Client: The target is a carboxymuconolactone decarboxylase-like domain-containing protein from Microbulbifer.

Target sequence: MMSSIPLVECPDSDEGVRVFAEIQDELGGIPSIFRVYAHHEGLLEANWEKFKAVMLHGCLSAQLKEAIGLAVSADNHCDYGIYHHSTSLQMLGVDTAEIMRIRTDPKHVHFSEKEHALFDLARNANSAPDDHRQHLIAEARKLGARDDELLEALGVMELVLGFNHLAEVLSLVPTRTPHQK

Starting minibinder: EKDPVQLLLDIVEEAFEGLPNISEARAEVVVEFIVNMIEEFAEKGEKGGLTEEDIEELMEAVEKFKESGDREEFAEELIELLREILERKRRR

Folding the sequences together gives this model.
Amino acid sequence: MMSSIPLVECPDSDEGVRVFAEIQDELGGIPSIFRVYAHHEGLLEANWEKFKAVMLHGCLSAQLKEAIGLAVSADNHCDYGIYHHSTSLQMLGVDTAEIMRIRTDPKHVHFSEKEHALFDLARNANSAPDDHRQHLIAEARKLGARDDELLEALGVMELVLGFNHLAEVLSLVPTRTPHQK
Amino acid sequence: EKDPVQLLLDIVEEAFEGLPNISEARAEVVVEFIVNMIEEFAEKGEKGGLTEEDIEELMEAVEKFKESGDREEFAEELIELLREILERKRRR
């Protein structure tokens, strides 16, 4: 079955067309989540601007942020998120073993100590009790994480949780990617 | 640190266990992603410690699935094969 809301192929408004052109340029295609948002121009614009700020720009490496997105999606059992973040890691040149490790053996992912602390914080804070959340933040700071880095890592978690939830509610199918290399 | 073949086995087991709970359209994408992962892993087999025999067996399972479309058979064969490869690696 298709998603519960039809995917927009071509937006009706000049602004929707402009946003789709930007997404195409930045991502090499238009993911299903943005095609659904295109039914609502304000949500399309807001979510695309947030995606750019959090995932494409900022202070943390793209690899760390996509790894956070993959781990959060896997913990939520969201196939949509798993597919897209895995694909993004492949496009960044991360090898298959490391991508699998992020999902199933995350303690051994090849990150610096600071990167591990940010990854652990972003992955676990949403479901952790209050005292453990404070511990995760304190550990990241101890290892040199700045407030903008903490907020960006948590921003990835926040963005991806929202995308995961919407994708599951609407039964979104990932944008199919031809055999990637 | 887990062996890369163990990582793949964990992912494959979880993915196939979850297939009955998702739509057919999503299941198709999940299985396609698994096939692509196996093909890339086999292509770089030396890095994962795979023998030529291991690679041939993995690719045979994939090709059989591409012809039959039988997901249950593919899952059973793939899981058994990955377990056998792990045992052979541990004995070396």
């Amino acid at each position: 079955m298709m998603s519960s809301i039809p995917l927009v192929e071509c937006p009706d408004s000049d602004e929707g067309v402009r946003v789709f052109a930007e997404i195409q340029d930045e991502l090499g295609g238009i993911p299903s989540i943005f095609r659904v948002y295109a039914h609502h121009e304000g949500l399309l614009e807001a979510n695309w601007e947030k995606f750019k700020a959090v995932m494409l720009h900022g202070c943390l490496s793209a690899q760390l942020k996509e790894a956070i997105g993959l781990a959060v999606s896997a913990d939520n059992h969201c196939d949509y998120g798993i597919y897209h973040h895995s694909t993004s890691l492949q496009m960044l040149g991360v090898d298959t073993a490391e991508i699998m490790r992020i999902r199933t053996d995350p303690k051994h992912v090849h990150f610096s100590e600071k990167e591990h602390a940010l990854f652990d914080l972003a992955r676990n804070a949403n479901s952790a009790p209050d005292d453990h959340r404070q511990h995760l933040i304190a550990e990241a700071r101890k290892l040199g994480a700045r407030d903008d880095e903490l907020l960006e890592a948590l921003g990835v978690m926040e963005l991806v949780l929202g995308f995961n939830h919407l994708a599951e509610v609407l039964s979104l199918v990932p944008t199919r990617t031809p055999h990637q290399k | 640190e887990k062996d890369p073949v163990q990582l793949l086995l964990d992912i494959v087991e979880e993915a196939f266990e979850g297939l009955p709970n998702i739509s057919e359209a999503r299941a198709e994408v999940v299985v396609e992603f698994i096939v692509n992962m196996i093909e890339e892993f086999a292509e770089k087999g030396e890095k994962g410690g795979l023998t030529e025999e291991d690679i041939e067996e993995l690719m045979e399972a994939v090709e059989k699935f591409k012809e039959s479309g039988d997901r249950e058979e593919f899952a059973e064969e793939l899981i058994e094969l990955l377990r056998e490869i792990l045992e052979r690696k541990r004995r070396r």

Consultant: Every structure and outcome here is predicted, and none is measured.

Client: Round one makes the binder mutations E1->N and L8->Y. What happens?

Consultant: This variant is expected to be a far weaker binder than the start. Originally, binder E1 forms a salt bridge with target R101, and L8 rests against target M100. The variant has no reliably modelled pose, so neither mutation can be singled out.

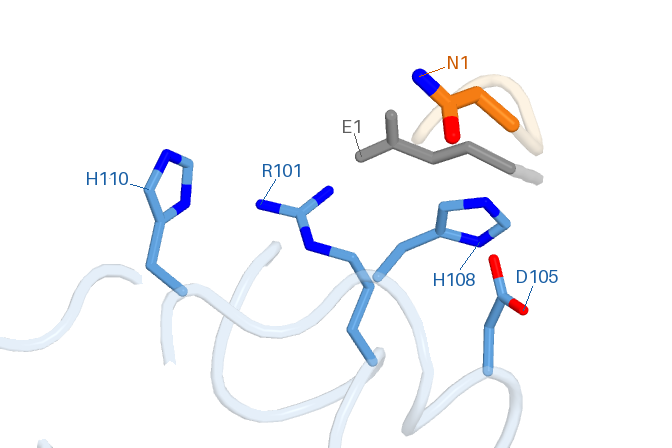
E1->N near target R101, D105, H108 and H110, with the old side chain gray, the new one orange and target residues blue. Throughout, dashed lines are the polar contacts of just the one model drawn; the text follows the consensus of the predictions, so the two can differ.

Client: What about E14->L with R26->Y?

Consultant: Again, expect a far weaker binder, so the start remains the current lead. Binder E14 only grazes the target, but R26, on helix 2, pairs with target E168 and hydrogen-bonds to the backbone of A167 and L172. Losing that arginine is a plausible cause, though no dependable pose confirms it.

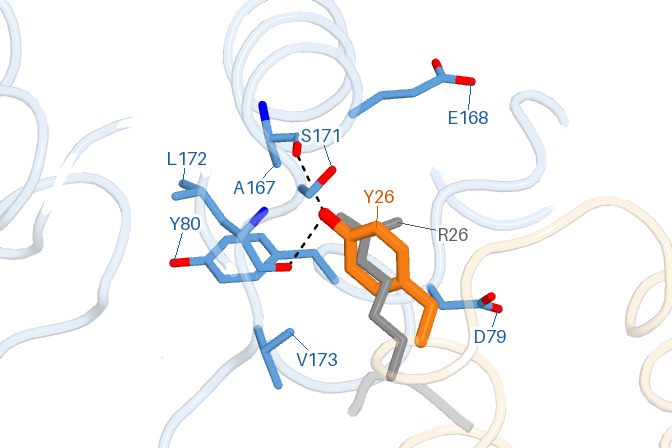
R26->Y beside target D79, A167, E168, S171 and L172.

Client: And A25->Q with E40->Q?

Consultant: The pair is expected to give a stronger binder and becomes the current lead. Binder Q25 lies against target M2 and V173, where alanine made little contact. Q40 gives up a hydrogen bond to target T96, while binder E14 gains one to target H77. This round cannot divide the credit.

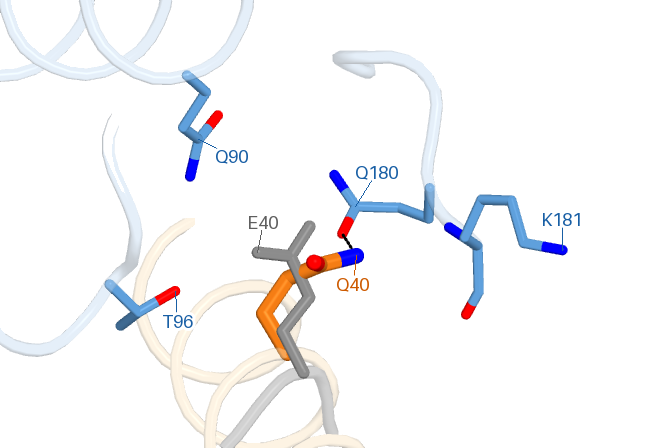
E40->Q with target Q90 and T96.

Client: How do K2->Y and Q25->E fare on that background?

Consultant: A much weaker binder is expected. In the current lead, binder K2 hydrogen-bonds to target T104 and D105, and Q25 touches target M2 and V173. A charge beside those nonpolar side chains could be costly, but without a trustworthy pose that is conjecture.

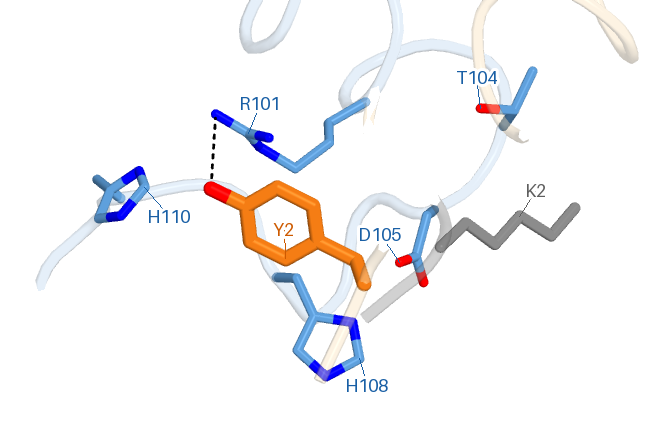
K2->Y near target T104, D105 and H108.

Client: What does P4->W do alone?

Consultant: It is expected to make a far weaker binder, with no convincing pose. Binder P4, early in helix 1, just brushes target A97 and M100. Tryptophan may be too bulky there, or proline's rigidity may help shape the helix's start.

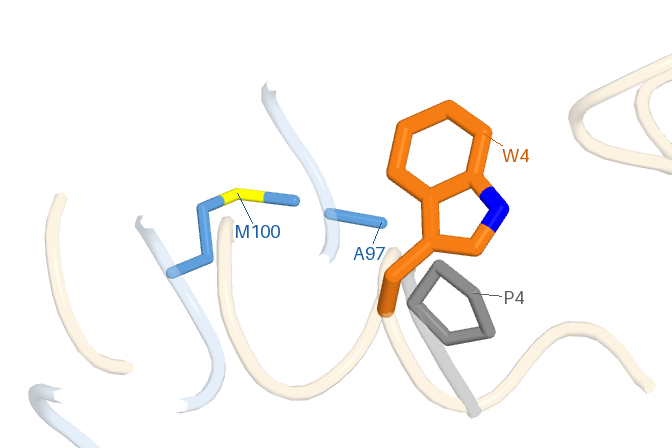
P4->W laid onto the earlier design's pose, beside target A97 and M100.

Client: And G48->Y?

Consultant: This is expected to be a stronger binder, and it takes over as the current lead. Glycine had no lasting contact, whereas tyrosine lies against target D95 and A97, hydrogen-bonding to D95 and the backbone of A97. Binder K47 also pairs with target D95, although E14 loses its bond to target H77. A ring with a polar tip seems to extend helix 2's interface.

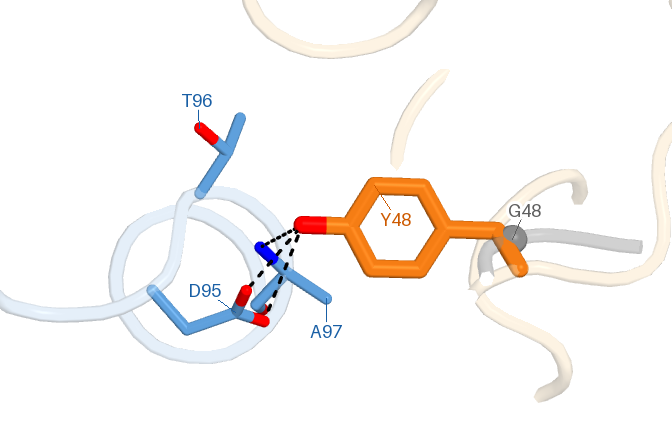
G48->Y with target D95, T96 and A97.

Client: What comes of I22->N?

Consultant: Predicted binding is about the same, so the current lead stands. Either side chain in this binder loop only skims target D79. Binder R26 loses a salt bridge to that aspartate without evident cost.

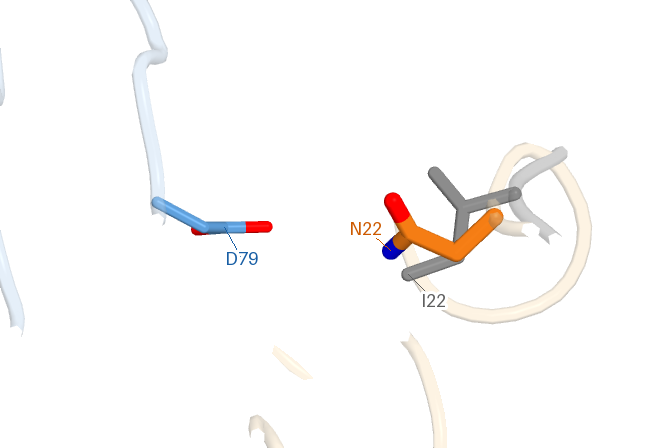
I22->N beside target D79.

Client: How about N36->S?

Consultant: It is expected to be neither a stronger nor a weaker binder, and is not kept. Binder N36 hardly reaches target Q90, so the shorter serine, with no steady contact, probably has little to lose.

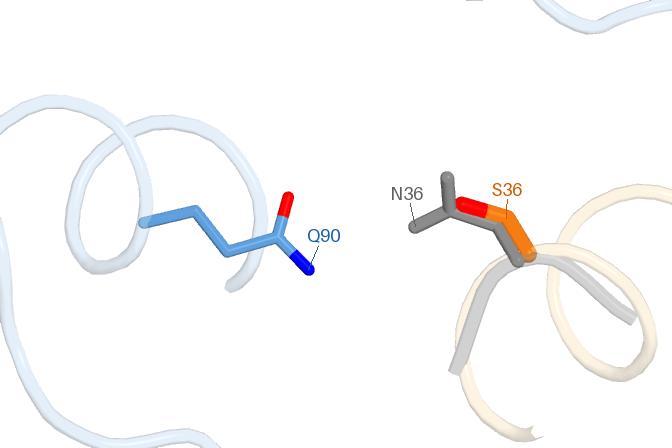
N36->S beside target Q90.

Client: What happens with P4->M?

Consultant: The expectation is a far weaker binder. Proline touches target A97 in the current lead; methionine also reaches M100 and R101. Other contacts shift, with binder E1 losing target H110 and binder D10 losing target T104. Since tryptophan also fares badly, proline's compact, rigid shape may matter more than added contact.

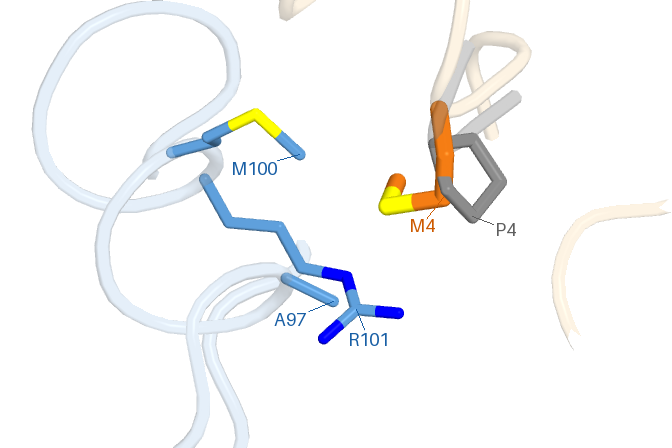
P4->M with target A97, M100 and R101.

Client: And I11->M together with A15->D?

Consultant: Together they are expected to yield a stronger binder, which becomes the current lead. Binder M11 keeps isoleucine's contact with target M100 but not those with R103 and T104. D15 forms a salt bridge to target R103 where alanine made no steady contact, and binder E14 joins it. Charge pairing is a likely explanation, although neither mutation is tested alone.

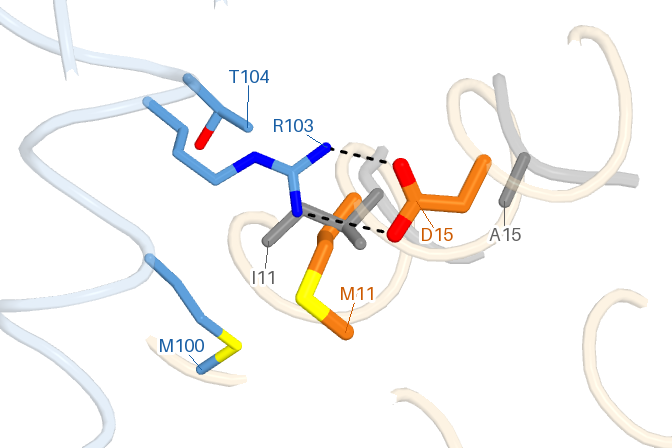
I11->M and A15->D with target M100, R103 and T104.

Client: What about L8->F and R83->E?

Consultant: Expect a comparable binder; the current lead stays. Phenylalanine meets target M100 as leucine did, preserving a nonpolar contact. Binder position 83, on helix 4, has no steady target contact with either charge.

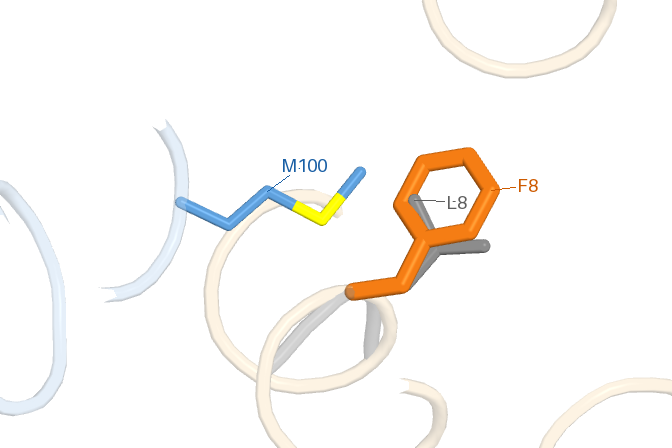
L8->F beside target M100.

Client: How does K2->Y do alongside F33->L?

Consultant: Expected binding hardly moves, and neither is adopted. Binder Y2 loses the hydrogen bond to target T104 but keeps its backbone bond to D105. Binder L33 still covers target Y83 and S86, though not Q90. Tolerance of Y2 here points suspicion at Q25->E in round four.

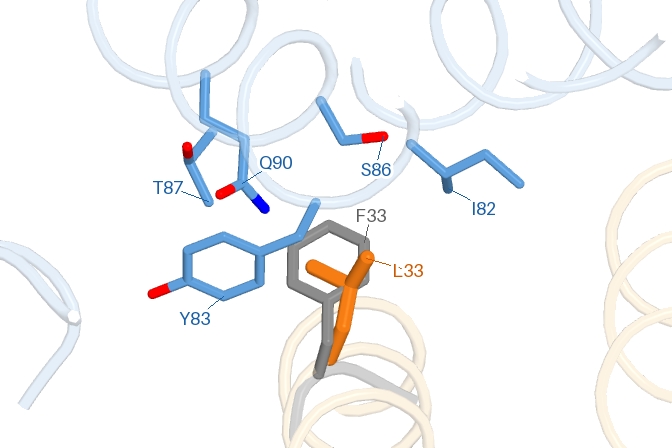
F33->L with target Y83, S86 and Q90.

Client: And K2->L with R26->E?

Consultant: That is expected to be a weaker binder, so it is set aside. Binder L2 keeps the same contacts as Y2. At position 26, glutamate loses arginine's salt bridges to target D79 and E168 and its hydrogen bond to S171, touching only V173. Placing an acid near two target acids probably explains the decline.

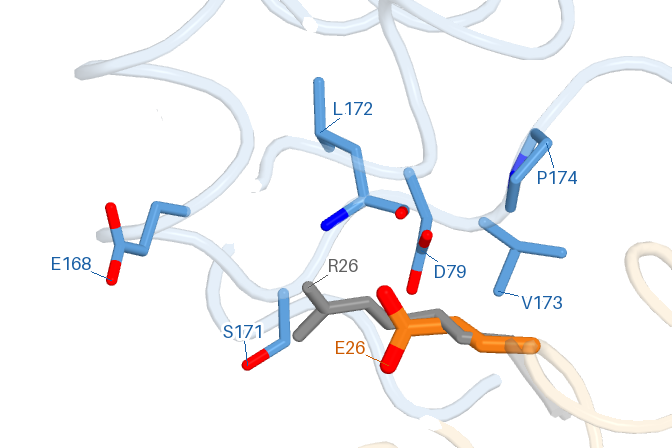
R26->E among target D79, E168, S171 and V173.

Client: What does E1->R do?

Consultant: An equally strong binder is expected, roughly, leaving the current lead in place. Arginine forfeits the salt bridge to target R101 but still contacts H108 and H110, suggesting that bridge is dispensable.

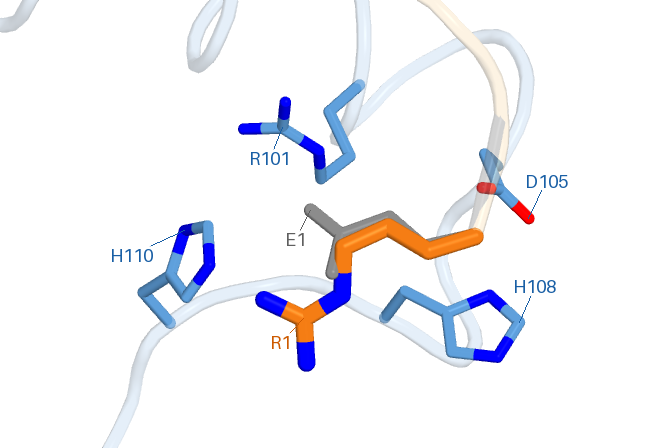
E1->R near target R101, H108 and H110.

Client: What about the reversal Q25->A?

Consultant: Little changes in predicted strength, and Q25 stays. Glutamine now rests on target M1, while alanine only grazes M1 and V173. This hints that E40->Q mattered more in round three, though the background has since changed.

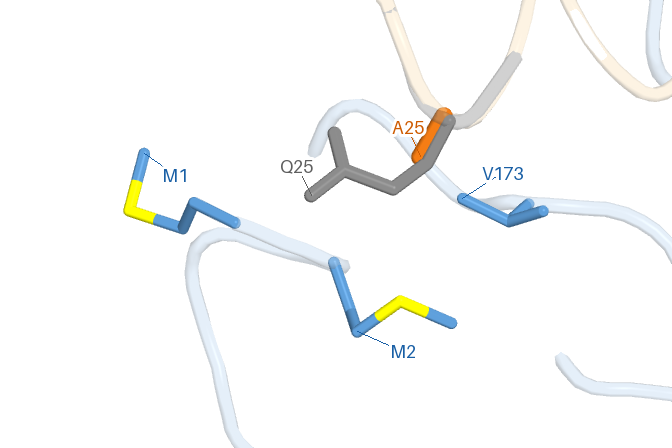
Q25->A with target M1, M2 and V173.

Client: And V29->F with K89->R?

Consultant: The variant is expected to bind about as well as the current lead, which is retained. Binder F29 adds target V173 and R176 to valine's contacts with Y83 and P174, but binder R26 loses packing against target L172 and V173, perhaps offsetting that. Binder position 89 makes no steady contact either way.

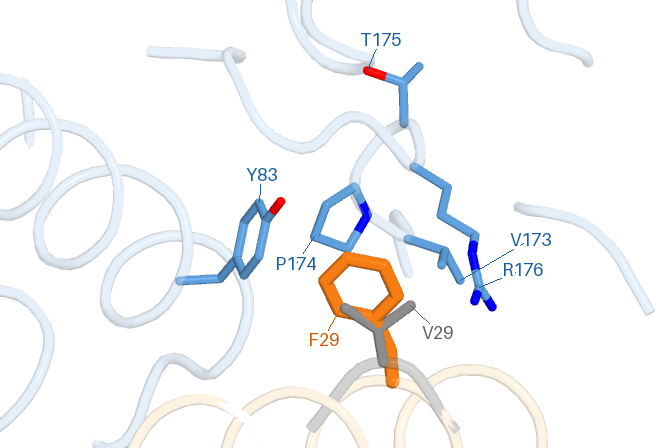
V29->F with target Y83, V173, P174 and R176.

Client: Which design comes out best overall?

Consultant: The one carrying I11->M, A15->D, A25->Q, E40->Q and G48->Y. It is expected to be a far stronger binder than the start, with a confidently modelled interface.

Its sequence is: EKDPVQLLLDMVEEDFEGLPNISEQRAEVVVEFIVNMIEQFAEKGEKYGLTEEDIEELMEAVEKFKESGDREEFAEELIELLREILERKRRR

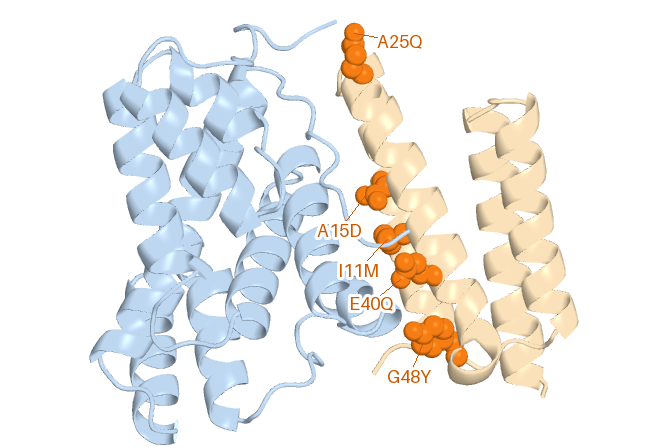
The final complex, with the target pale blue, the binder pale orange and side chains that differ from the start as orange spheres.

Client: So what does this target want from a binder?

Consultant: The predictions favor nonpolar packing flanked by matched charges. Binder L7, L8, M11, M37 and F41 gather around target M100, while binder V29 and F33 cover target Y83. Around them, the preferred binder has arginine at 26 facing target D79 and E168, acids at 14 and 15 facing target R103, and tyrosine at 48 with K47 beside target D95. Neutral glutamine at 40 may help too.

Binder positions 1, 2, 22 and 36 tolerate some change, and 8, 29 and 33 accept the other hydrophobic residues tried, without predicted gain. Avoid replacing P4 or R26, although the evidence for R26 comes from paired mutations. Be wary also of glutamate at 25, and of combining asparagine at 1 with tyrosine at 8.